# Tuning a nanobody against a fungal GSKIP domain protein

The target is a GSKIP domain-containing protein from the mushroom family Agaricaceae.

Target sequence: MASSFFGQELHRALREQGPAIHSFKIVNAGPLQAVARVKILEGHTIEVLLTQQGYKVDCKPNEGMSSTFESVEDLLHSLSPLYAQRRSEALFEALKRLS

Starting nanobody: QVQLVESGGGLVQPGGSLRLSCAASGFRFADHPNLALGWFRQAPGQGLEAVAAIDVRYGDTYYADSVKGRFTISRDNSKNTLYLQMNSLRAEDTAVYYCAAADFNFRTGTLSNVYWGQGTLVTVSS

The target's largely helical site combines polar residues (E16, E73, D74, H77, R87) with a hydrophobic stretch (L91, F92, L95, L98). All structures and binding effects here are computed, not measured.

Numbering is sequential along each chain, not an antibody scheme. Each trial mutates the best nanobody so far, called the parent sequence.

## Trial 1: A36→Y

Problem: What does a large aromatic do at this CDR1 position?

Solution: A36→Y ranks worse. Tyrosine touches target L91 as alanine does, but contacts elsewhere with target L91, K96 and L98 disappear, suggesting crowding.

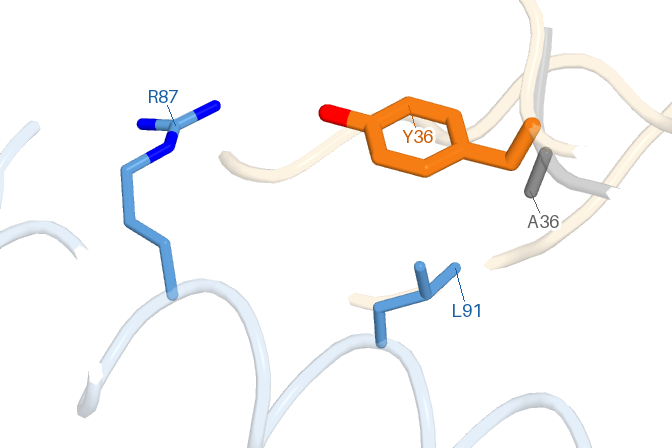
A36→Y near target R87 and L91, with the old side chain gray, the new orange and target residues blue. Dashes in these pictures mark polar contacts in a single prediction; the text counts only contacts that most of the models share.

## Trial 2: T61→A

Problem: Does trimming a CDR2 threonine matter?

Solution: T61→A raises computed binding and is kept. Both residues only graze target S88, so the effect may be indirect: binder R57 and Y58 gain hydrogen bonds to target S71 and the E73 backbone, respectively.

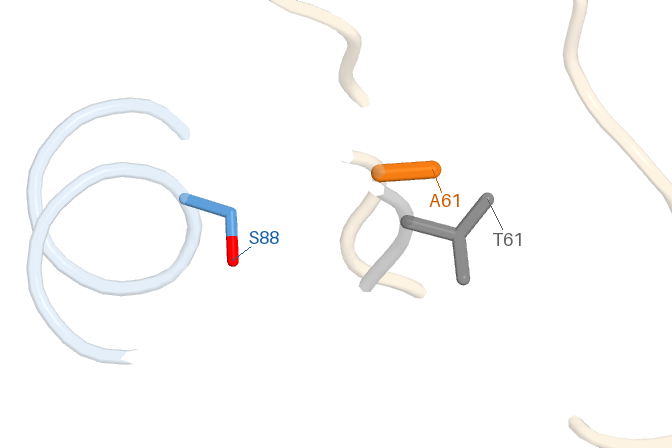
T61→A beside target S88.

## Trial 3: F106→W + G109→L

Problem: How does a bulkier CDR3 fare?

Solution: F106→W + G109→L ranks about level and is dropped. Tryptophan trades target Q17, P19, A20 and A90 for L91, while leucine picks up target P19, perhaps compensating.

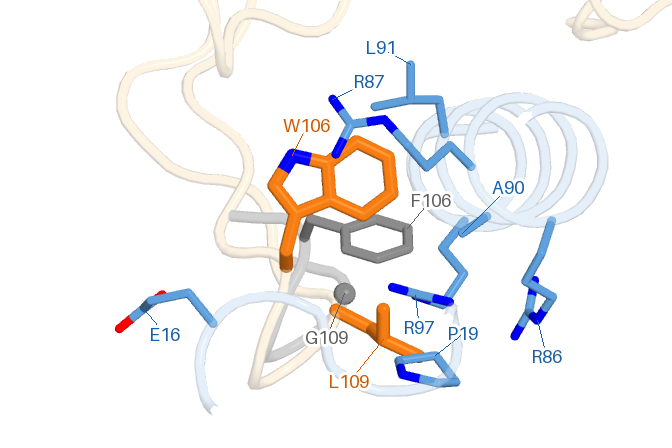
F106→W + G109→L near target P19, R87, L91 and R97.

## Trial 4: F106→Y + R107→N

Problem: What if CDR3 gains a hydroxyl and sheds a charge?

Solution: F106→Y + R107→N leaves predicted binding about unchanged, so the parent sequence stays. Tyrosine contacts only target R87, and asparagine loses the salt bridge to target E16. Less repulsion from target R15 may offset this.

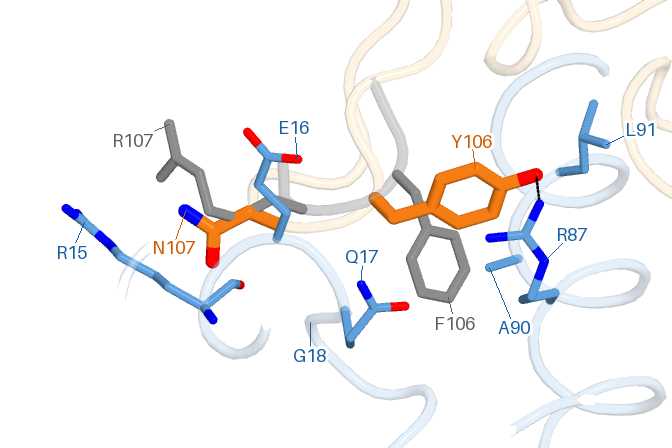
F106→Y + R107→N near target R15, E16 and R87.

## Trial 5: Y58→H + D60→L

Problem: How do histidine and leucine suit the target's polar patch?

Solution: With Y58→H + D60→L, computed binding goes down. Histidine still bonds to target D74's side chain, but hydrogen bonds to the target backbone vanish. Leucine cannot replace aspartate's hydrogen bond to target H77.

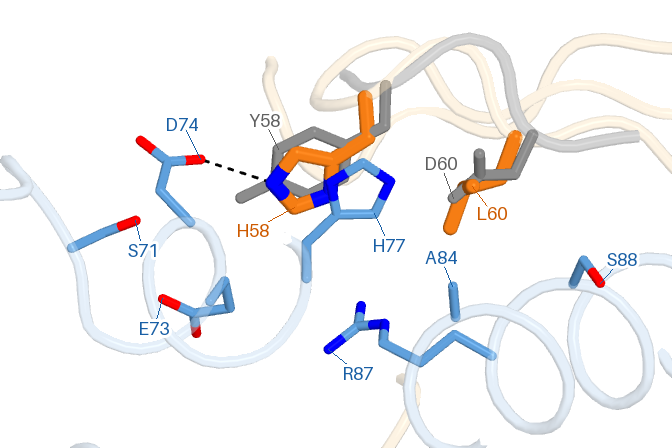
Y58→H + D60→L near target E73, D74, H77 and A84.

## Trial 6: A36→M

Problem: What about a flexible hydrophobic residue at position 36?

Solution: A36→M ranks far lower. Methionine reaches target L95 as well as L91, but binder L111 loses target L95 and binder A53 loses target F92. It probably displaces existing packing.

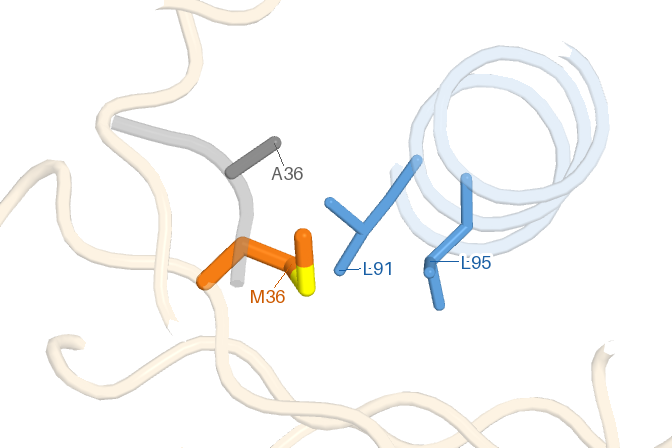
A36→M beside target L91 and L95.

## Trial 7: R57→K + F106→Y

Problem: What comes of two conservative swaps?

Solution: R57→K + F106→Y improves the modelled interface, and both carry forward. Lysine exchanges a hydrogen bond to target S71 for a salt bridge with target D74. Tyrosine gives up some packing but hydrogen-bonds to target R87. Either mutation could be responsible.

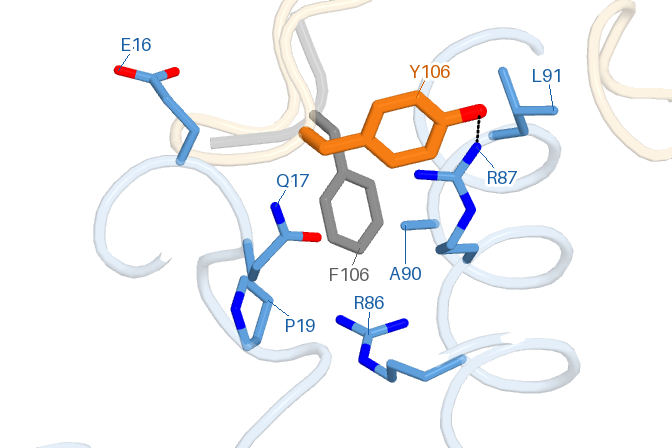
F106→Y near target R87 and L91.

## Trial 8: Y58→A + D60→G

Problem: How does CDR2 respond to smaller side chains?

Solution: Y58→A + D60→G is predicted to impair binding severely. Hydrogen bonds from these positions to target E73 and D74 disappear, along with packing against target H77, probably leaving that patch poorly covered.

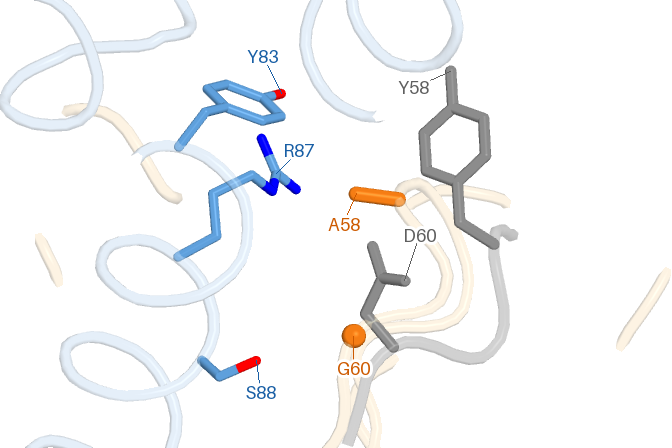
Y58→A + D60→G near target Y83, R87 and S88, with the old binder overlaid on the new pose.

## Trial 9: D60→Y + Y106→H

Problem: What if position 60 grows while 106 shrinks?

Solution: D60→Y + Y106→H ranks far worse. The new tyrosine touches more of the target, including Y83 and R87, but histidine loses target L91 and binder Y58 loses target R87. Extra contacts need not mean a better fit.

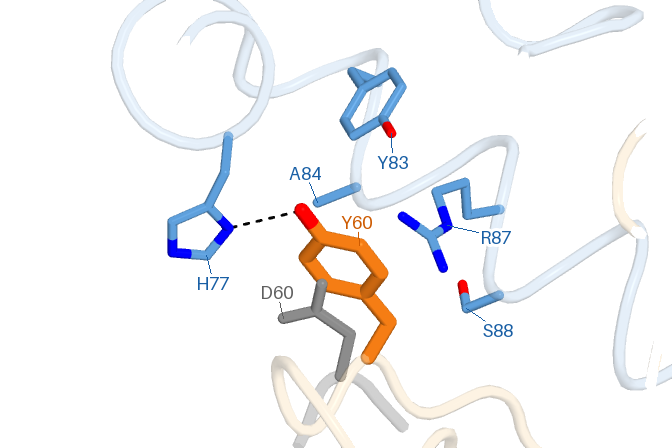
D60→Y near target H77, Y83 and R87.

## Trial 10: A36→G + Y62→L

Problem: What does less bulk do beside the target's hydrophobic stretch?

Solution: A36→G + Y62→L ranks higher and becomes the parent sequence. Glycine scarcely reaches target L91, while leucine keeps tyrosine's contacts with target S88, E89 and F92. Reduced crowding is plausible, though the contacts do not explain the gain.

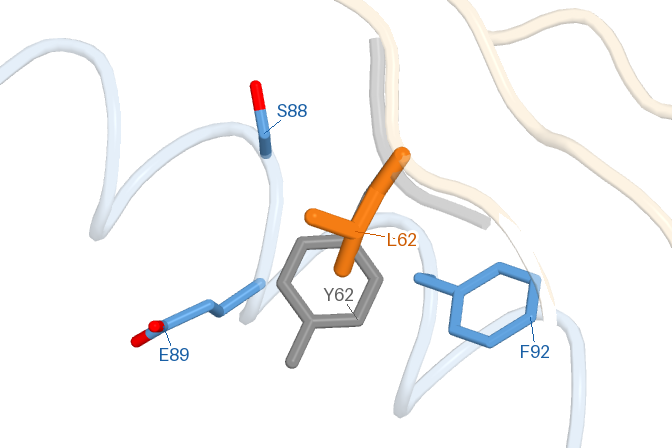
Y62→L against target S88, E89 and F92.

## Trial 11: L37→H + Y58→R

Problem: How do two basic side chains fare?

Solution: Computed binding falls sharply with L37→H + Y58→R. Arginine forms a salt bridge with target D74, but loses tyrosine's bonds to the target backbone and approaches the target's positive R87. Position 37 only skims target L95 either way, though histidine might disturb the nanobody itself.

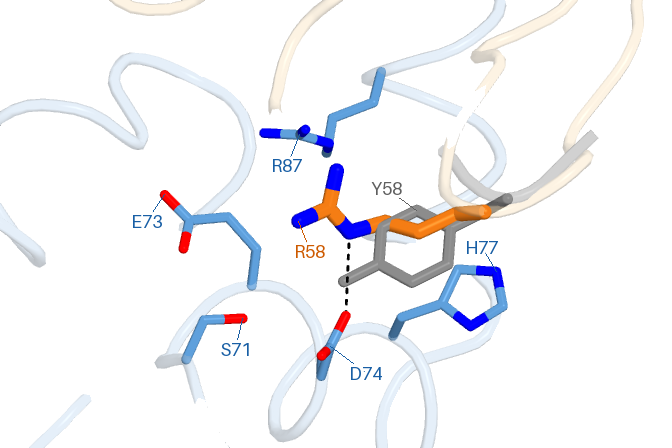
Y58→R near target D74, H77 and R87.

## Trial 12: L62→F + Y106→A

Problem: What follows from adding one ring and removing another?

Solution: L62→F + Y106→A ranks lower. Phenylalanine keeps leucine's partners, whereas alanine gives up packing against target R87. That suggests the missing tyrosine matters, without isolating it.

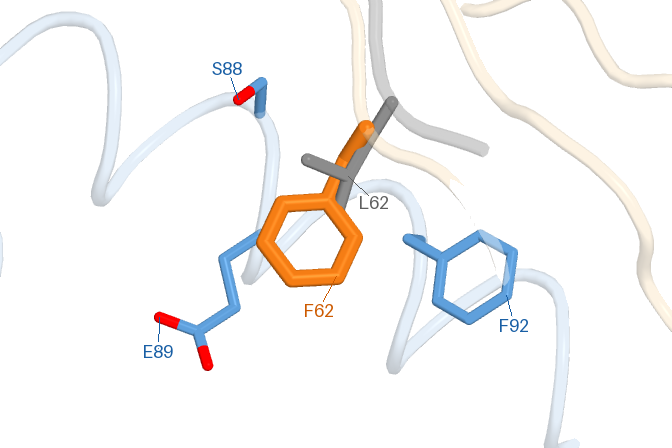
L62→F against target S88, E89 and F92.

## Trial 13: G36→W + D55→W

Problem: What do two tryptophans bring?

Solution: Under G36→W + D55→W, the modelled interface deteriorates greatly. Binder W36 now meets target S88 and L91, but position 55 trades its salt bridge with target R87 for simple packing. Crowding and lost charge pairing may both contribute.

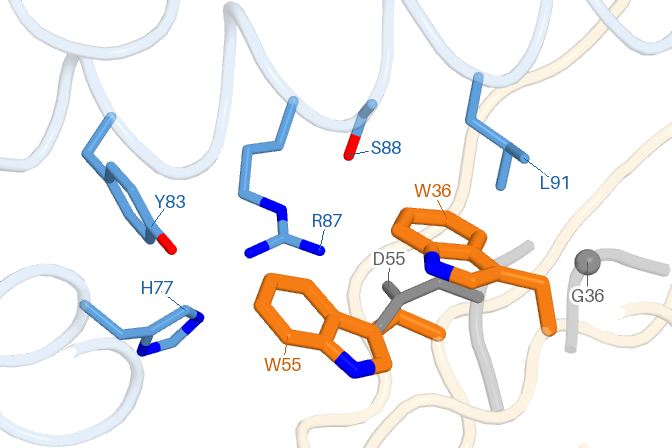
G36→W + D55→W near target R87, S88 and L91.

## Trial 14: D55→R

Problem: What happens when position 55 reverses charge?

Solution: D55→R ranks far worse. Despite new hydrogen bonds to target H77 and S88, arginine puts a positive charge beside target R87, probably turning attraction into repulsion.

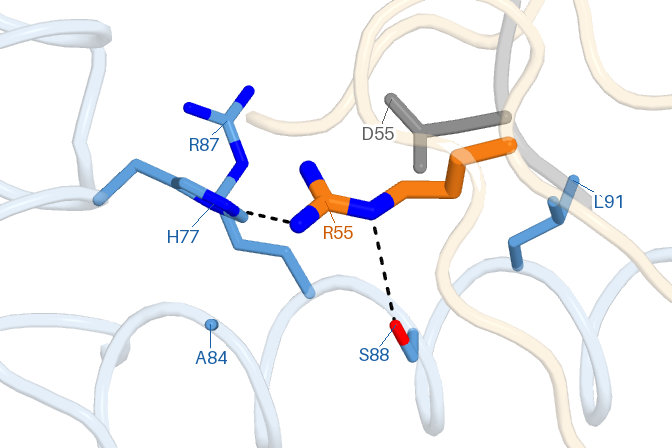
D55→R near target H77, R87 and S88.

## Trial 15: L62→Y + V114→I

Problem: What if tyrosine returns alongside a larger residue at 114?

Solution: L62→Y + V114→I roughly ties with the parent sequence and is not kept. Position 62 still contacts target S88, E89 and F92, and position 114 target L98, suggesting some tolerance at both.

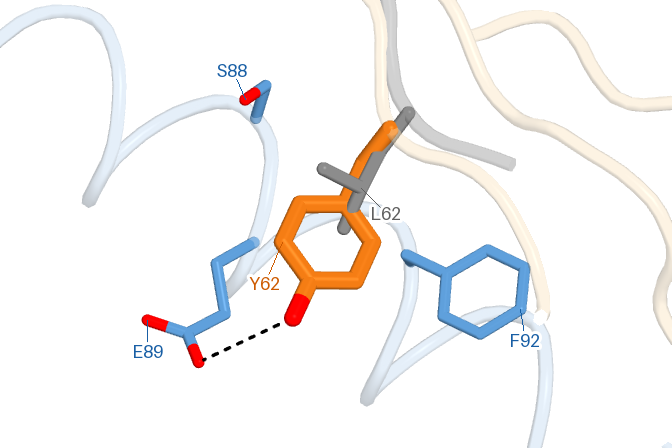
L62→Y against target S88, E89 and F92.

## Trial 16: D60→E

Problem: Does the length of this acidic side chain matter?

Solution: D60→E lowers computed binding. Glutamate keeps the hydrogen bond to target H77 and also touches target A84, so the contacts offer no clear cause. The shorter aspartate may simply fit with less strain.

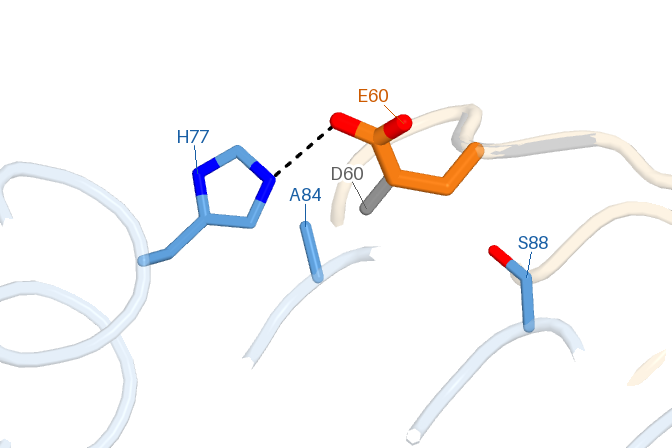
D60→E near target H77, A84 and S88.

## Trial 17: L37→Y + R107→S

Problem: How do two hydroxyl-bearing replacements fare?

Solution: L37→Y + R107→S is predicted to impair binding. Serine removes a like charge near target R15, but loses packing there and a backbone hydrogen bond to target E16. Position 37 remains marginal to target L95, so any effect from it is probably indirect.

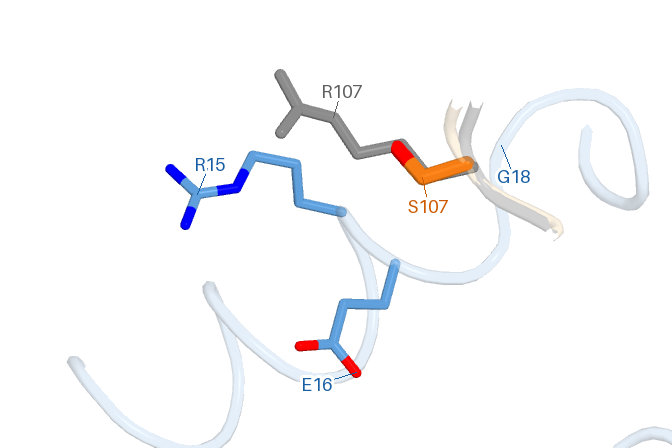
R107→S near target R15, E16 and G18.

## Trial 18: Y58→H + D60→L

Problem: How does this pair behave in the current parent sequence?

Solution: Y58→H + D60→L again ranks worse. Hydrogen bonds to target H77 and the target backbone vanish as before, and binder D55 also loses its salt bridge with target R87.

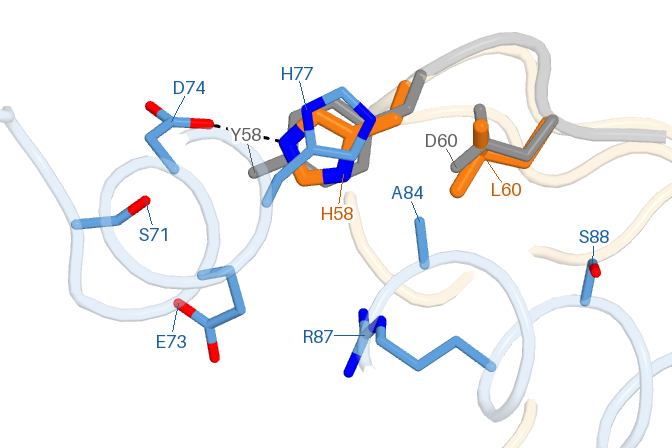
Y58→H + D60→L near target E73, D74, H77 and R87.

## The resulting design

The best design comes from trial 10 and carries A36→G + R57→K + T61→A + Y62→L + F106→Y. It ranks far above the start, with a confidently predicted interface.

Final sequence: QVQLVESGGGLVQPGGSLRLSCAASGFRFADHPNLGLGWFRQAPGQGLEAVAAIDVKYGDALYADSVKGRFTISRDNSKNTLYLQMNSLRAEDTAVYYCAAADFNYRTGTLSNVYWGQGTLVTVSS

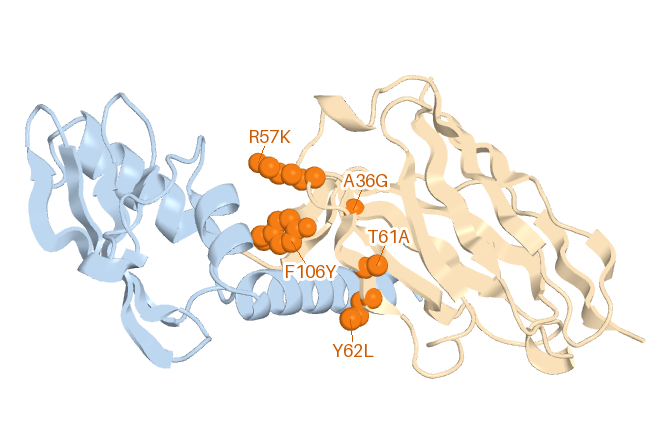
The final complex, with the target pale blue, the binder pale orange and side chains that differ from the start as orange spheres.

## What this target wants

At the polar patch, the predictions favor closely matched CDR2 chemistry: aspartate at 55 for target R87, lysine at 57 for target D74, tyrosine at 58 for the target's E73 and D74 backbone, and aspartate at 60 for target H77. Only the two aspartates are tested by single mutations.

Binder F40, A50, A53, F104, L111, V114 and W116 cover the hydrophobic stretch with nonpolar side chains, and either leucine or tyrosine appears acceptable at 62. Binder Y106 and R107 reach target R87 and E16, respectively, with some apparent room for substitution.

The predictions favor small residues at binder positions 36 and 61. They disfavor bulk at 36, positive charge at 55, and every tested variant that replaces binder L37, Y58 or D60, although most of those carry a second mutation.